A small protein that binds an NFACT RNA-binding domain-containing protein, here one from a viral metagenome, faces a mixed surface. Exposed methionines and a tyrosine lie among acidic side chains, lysines and backbone groups, so covering the nonpolar atoms risks stripping water from polar ones that then need partners. All structures and outcomes here came from prediction, not measurement, and real binding may differ.

The target sequence was: MITKNIFVPAVSREIEFYIGENAQDNFDMIDMCKPIDIWFHLHNTSSCHVIANMPGDQNYNRRQISKIIIQGAQCCKEHSKLRSSKDVEIIYTRLTNITKTHVIGQVNARESKIMTI

The starting 94-residue minibinder was: NDSDDDLSPEARAQIIATGERLLAYMEENAVAYALARGGERLPEEAGSPAEIATRVRQNIRFIERLVEIHPGVFDDATKRKFAEAIERARRLLQ

Folding the sequences together gives this model.
Amino acid sequence: MITKNIFVPAVSREIEFYIGENAQDNFDMIDMCKPIDIWFHLHNTSSCHVIANMPGDQNYNRRQISKIIIQGAQCCKEHSKLRSSKDVEIIYTRLTNITKTHVIGQVNARESKIMTI
Amino acid sequence: NDSDDDLSPEARAQIIATGERLLAYMEENAVAYALARGGERLPEEAGSPAEIATRVRQNIRFIERLVEIHPGVFDDATKRKFAEAIERARRLLQ
Repeated sequence: MITKNIFVPAVSREIEFYIGENAQDNFDMIDMCKPIDIWFHLHNTSSCHVIANMPGDQNYNRRQISKIIIQGAQCCKEHSKLRSSKDVEIIYTRLTNITKTHVIGQVNARESKIMTI
Repeated sequence: NDSDDDLSPEARAQIIATGERLLAYMEENAVAYALARGGERLPEEAGSPAEIATRVRQNIRFIERLVEIHPGVFDDATKRKFAEAIERARRLLQ
């Protein structure tokens, strides 16, 4: 797995994103992250998982969270087979809504949302 | 912390296994770095010595985060094992 630090102007800091490189990474990343962190995946298509590490030392307003979500969705797309496609659907939710399945790298995502980029 | 006491035996075992995997990756990359620094030719997919050193530092941070998030999962002996392995890996990077 790899990490990527992206400066988010609305938050005035770098936000760290974890990127899984295989099915085992996608499970291991969940163990290293917090319930408030935001999980990203391509909708209905095999892809890497991305997790935005939400800093726990402050609260963020809805606009700030939305800008972090845009960056995480872009990060997920850029590391996918669909990086050059238009209108890519990215599913995202908080890690508190994620459960691991018996299939390595595969999760159930509750209360997820979709962003098209 | 209190969330660790709520974990199923299976979830605890998975977190422990994650720690052992991260430790193994760190140790493998630290040895690869030391070999490359000593003049051994590594496979191209291993990357440059600088890239290998970056992976070792990332593996160290991942292990530290795992223990920080799950302090009740790892007993003192395991925390000591991880700290000693991290220290060995850091010495190999010097």

Binder helix 2 lay against the target helix bearing Q24, D28, D31 and M32. Binder helix 3 reached across M32 to the target's strand residues T3, E16 and Y18. Each mutant was made from the best design so far and compared with it.

For T18V/R65Q, predicted binding deteriorated sharply. Binder T18, on helix 2, had hydrogen-bonded to target D28 and D31, while R65, on helix 3, had paired with target E16 and bonded to Y18. The substitutions removed a hydroxyl and a charge, but no reliable pose emerged to show which mattered.

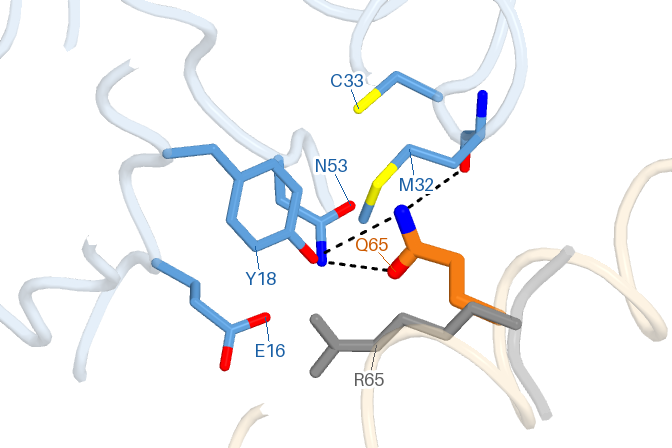
R65Q near target E16, Y18 and M32, with the old side chain gray, the new one orange and target residues blue. In every panel, a dashed line is a polar contact in that particular model; some don't hold up in repeat predictions, and the text doesn't count them.

R65D/I69Y brought a large predicted loss of affinity and could not be placed with confidence. Aspartate may have repelled target E16, and tyrosine may have been too bulky where I69 had rested on target M32, C33 and K34.

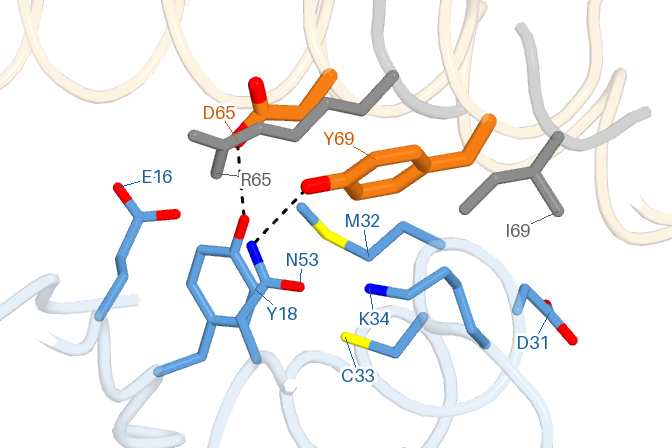
R65D and I69Y near target E16, Y18, M32 and K34.

The modelled affinity of R21E/L22F/H70K was much lower, and its pose uncertain. Binder R21 had formed a salt bridge with target D28, which glutamate would be expected to repel. L22 had touched target M32, and the loop residue H70 had bonded to the backbone of target D31, so either could also have contributed.

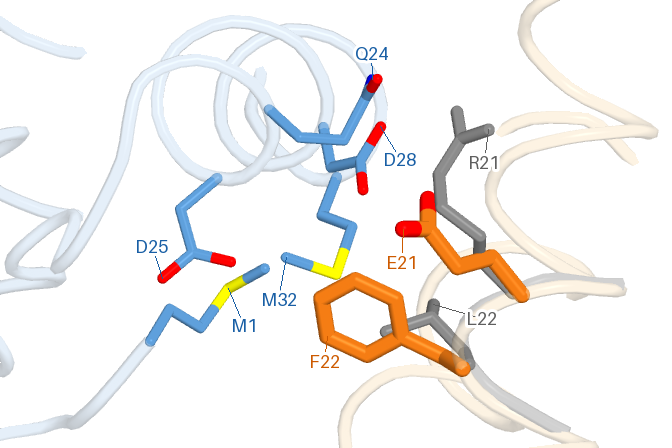
R21E and L22F, laid onto the earlier pose, near target Q24, D28 and M32.

R21Q/F62Y/I69N was predicted to bind far less tightly, with no dependable placement. It gave up the charge facing target D28, added a hydroxyl to the helix 3 ring lying on target M1, T3 and M32, and made position 69 polar. These effects could not be separated.

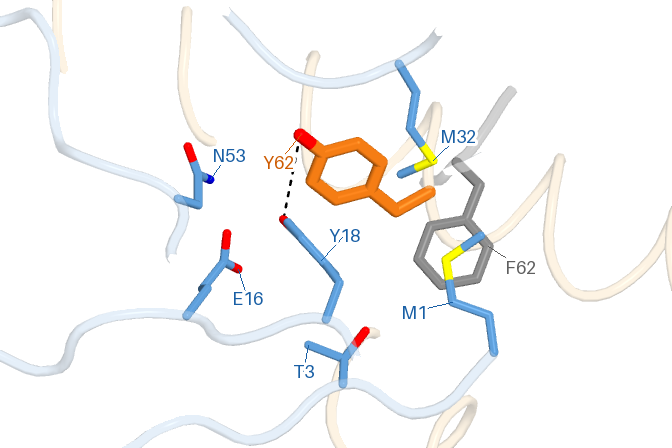
F62Y near target M1, T3, Y18 and M32.

The F62H/H70R mutant gained predicted affinity, and both substitutions were carried forward. Histidine retained the contacts with target M1 and M32, added Y18, and hydrogen-bonded to T3, suggesting that a ring with polar atoms suited this partly polar patch. R70 preserved the bond to the target D31 backbone. Binder Q58 also gained a bond to the target T3 backbone, while I69 lost touch with target C33.

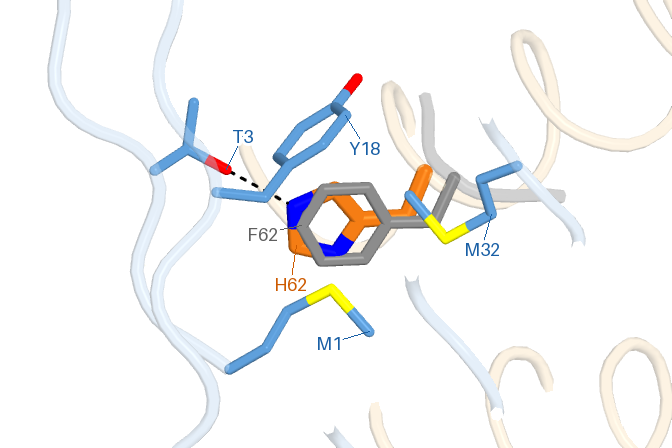
F62H near target M1, T3, Y18 and M32.

With T18E/R70Y, computed binding worsened greatly and the pose became unreliable. Glutamate brought a negative charge toward target D28 and D31, and tyrosine replaced the arginine that had reached the D31 backbone. Either was a plausible cause.

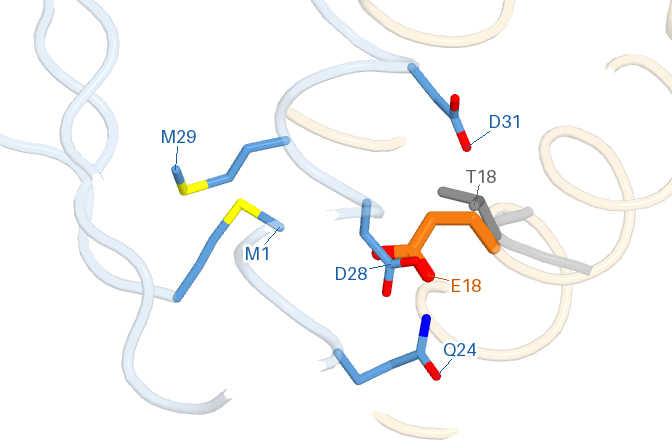
T18E, laid onto the earlier pose, near target D28 and D31.

For T18A/I69N, the prediction was a gain of affinity, and this became the best design so far. Alanine still touched target D28, so the threonine's hydrogen bonds were evidently dispensable. N69 stayed against target K34 and bonded to the M32 backbone, which isoleucine's side chain could not do. Binder R55 gained a salt bridge with target E21, and R65, which had drifted toward the like-charged target K34, returned to E16 and Y18. I69N had also appeared in a weaker mutant, so its value had to be judged in context.

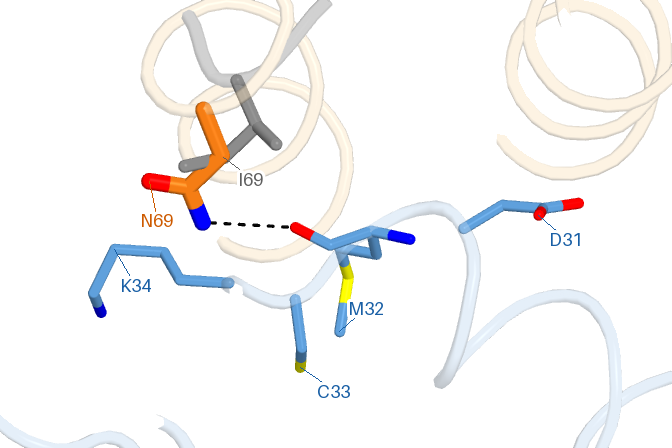
I69N near target D31, M32, C33 and K34.

The affinity of R65Y/R70N appeared far lower in the model, which found no convincing pose. Tyrosine could not form a salt bridge with target E16, and asparagine may have been too short to reach the target D31 backbone.

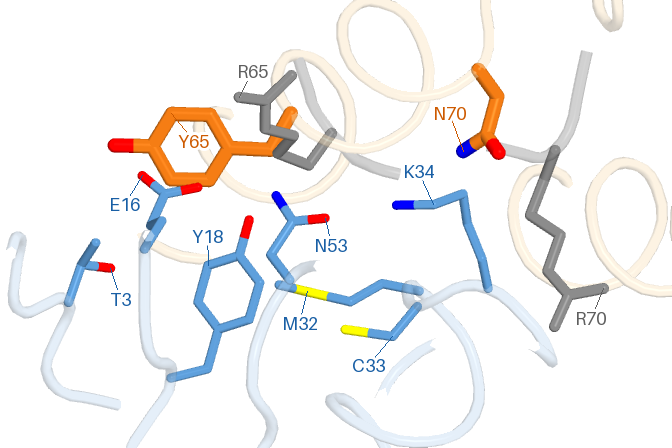
R65Y and R70N near target E16, Y18, M32 and K34.

L66F/R70F was expected to bind much less tightly. On helix 3, F66 touched target M32 as leucine had, while F70 lay on target D31 and M32 without the backbone hydrogen bond. Binder H62 and R65 both lost contact with M32, and R65 lost its bond to target Y18, as though the new rings had crowded their neighbours.

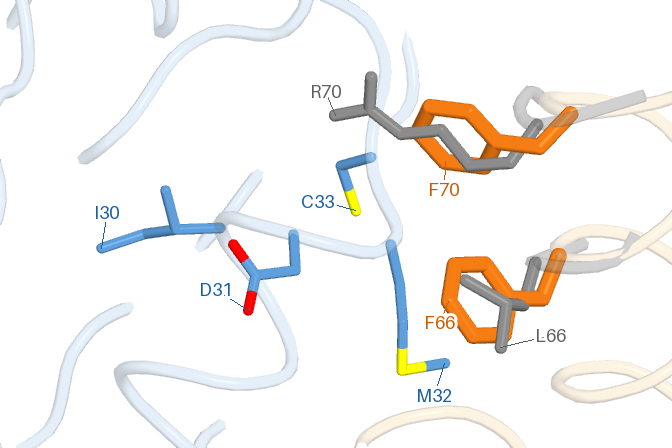
L66F and R70F near target D31 and M32.

Q14F/L22I/R65I lost predicted affinity. On helix 2, phenylalanine gave up Q14's hydrogen bond to target K100 for only glancing contact, and I22 merely grazed target M1, like the leucine before it. I65 kept target M32 but lost E16 and Y18, and the bridge from binder R55 to target E21 disappeared. Polar contacts had gone with little in return.

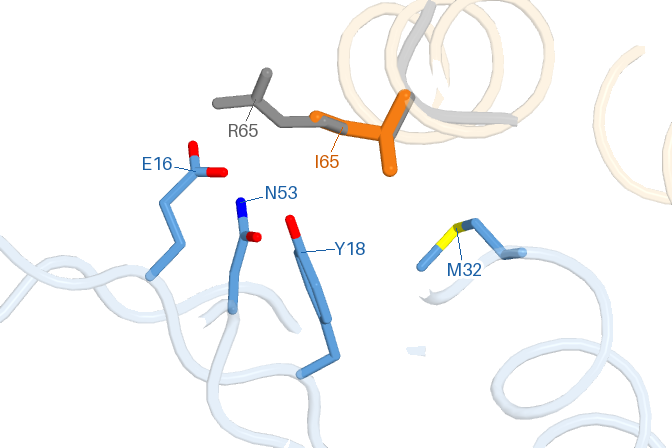
R65I near target E16, Y18 and M32.

For I15V/Q58L, modelled binding deteriorated markedly. V15, on helix 2, still sat against target D31. On helix 3, however, Q58 had touched target I2 and T3 and bonded to the T3 backbone, whereas leucine scarcely reached T3. That strand probably favored a polar partner, although R55 also lost its salt bridge.

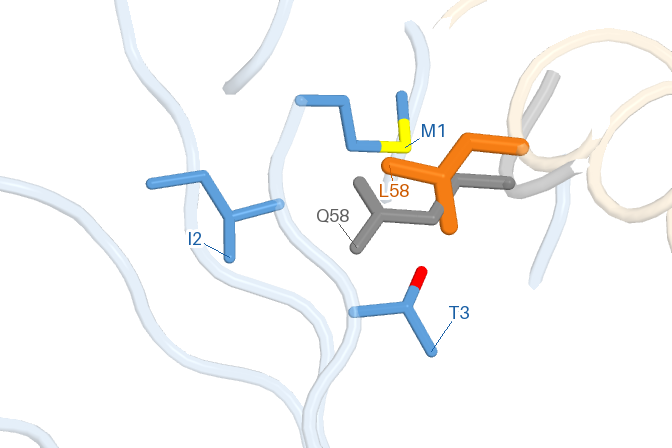
Q58L near target M1, I2 and T3.

I15K/H62V gave a large computed loss of affinity. K15 added a salt bridge and a backbone hydrogen bond to target D31, but V62 kept only target Y18, abandoning M1, M32 and the bond to T3. R55 again lost its bridge, and R65 lost target Y18 and M32. Small gains at binder 22, 65 and 70 did not compensate, perhaps because valine left the central patch poorly filled.

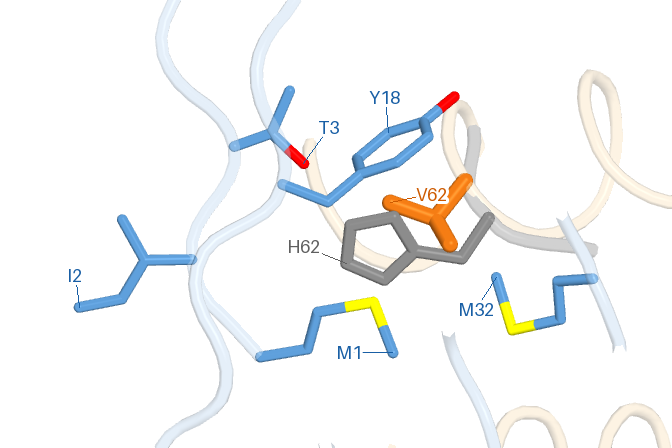
H62V near target M1, T3, Y18 and M32.

The predicted affinity of R21D/L66W was much lower, with no trustworthy pose. Aspartate replaced the partner of target D28 with a like charge, and tryptophan may have overfilled the space beside target M32.

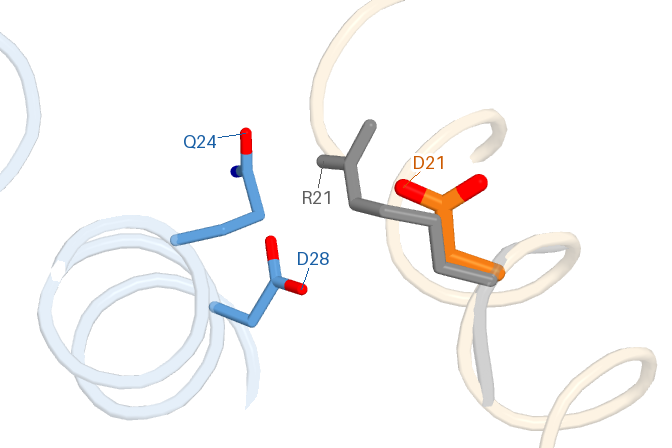
R21D, laid onto the earlier pose, near target Q24 and D28.

L22V/R55E/H62Q was modelled as binding far more weakly, in no well-defined position. Binder L22 had made little contact, but the substitution at 55 set an acid opposite target E21, and glutamine removed the ring that had spanned target M1, Y18 and M32.

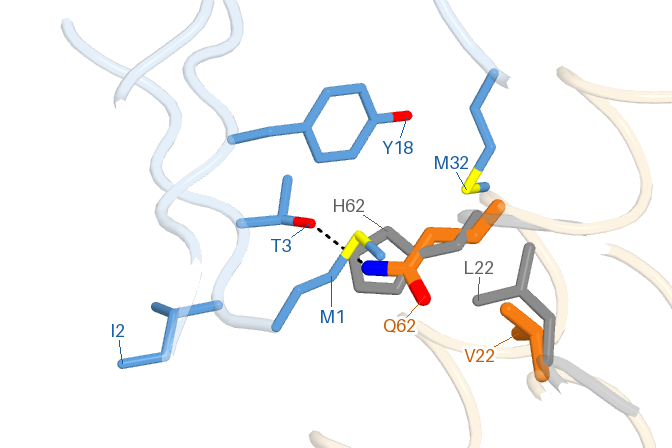
L22V and H62Q near target M1, T3, Y18 and M32.

Q58M/R65W/L66F lost a great deal of predicted affinity, and its placement was doubtful. Methionine could not reproduce glutamine's bond to the target T3 backbone, and two large rings may have competed for room around target M32.

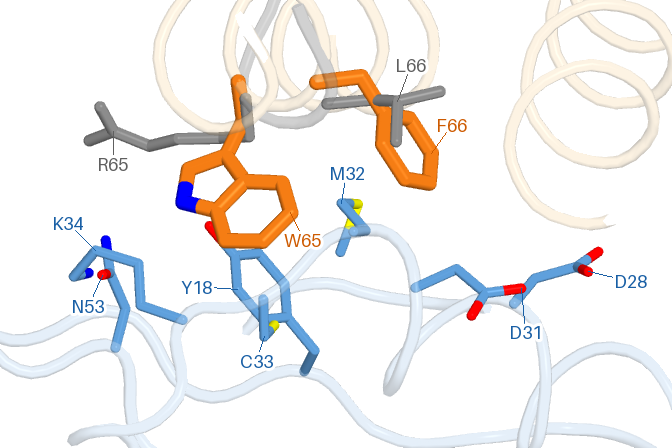
R65W and L66F, laid onto the earlier pose, near target Y18 and M32.

With L22M/R65V/E84A, predicted binding improved, and the substitutions were kept. The flexible M22 reached target M32, where leucine had only brushed M1. V65 stayed on M32 but gave up target E16 and Y18, and R55 lost its bridge, so neither salt bridge was indispensable. Position 84, on helix 4, made no steady target contact before or after. Closer packing around M32 may have helped, but the contacts did not fully explain the gain.

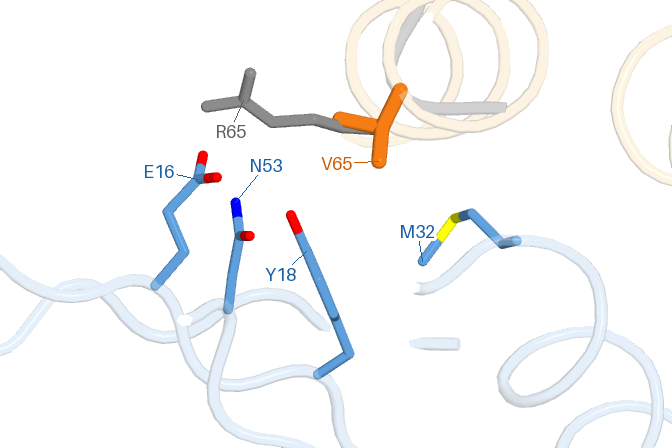
R65V near target E16, Y18 and M32.

This mutant was the best design overall, predicted to bind far better than the start and with a confident interface. It carried T18A/L22M/F62H/R65V/I69N/H70R/E84A.

Its sequence was: NDSDDDLSPEARAQIIAAGERMLAYMEENAVAYALARGGERLPEEAGSPAEIATRVRQNIRHIEVLVENRPGVFDDATKRKFAAAIERARRLLQ

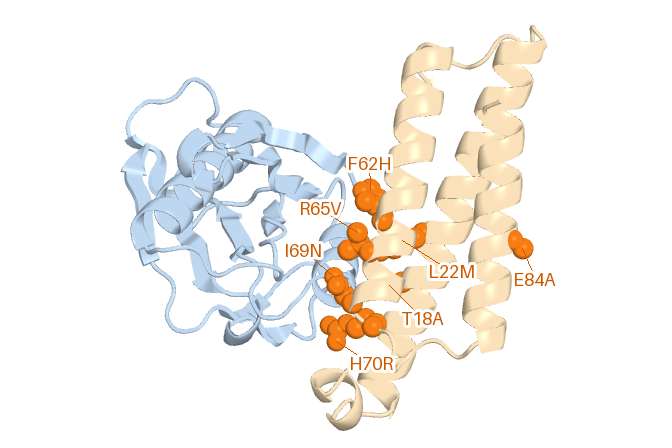
The final complex, with the target pale blue, the binder pale orange and side chains that differ from the start as orange spheres.

Taken together, the predictions favored enclosing target M32 with modest nonpolar side chains at binder 22, 65 and 66, and with a histidine at 62 that also bonded to target T3. Around this centre they favored hydrogen bonds from binder Q58, N69 and R70 to the target backbone, and from Q14 to target K100. Along the target's acidic helix they favored a small residue at 18, isoleucine at 15 and arginine at 21, while binder R61 supplied the final partner for target E16.

The predictions disfavored acids facing target D28, D31, E16 or E21, aromatic rings at binder 65, 66, 69 or 70, and nonpolar replacements at 58. Since every mutant combined substitutions, these preferences remained inferences about combinations rather than proven effects of single residues.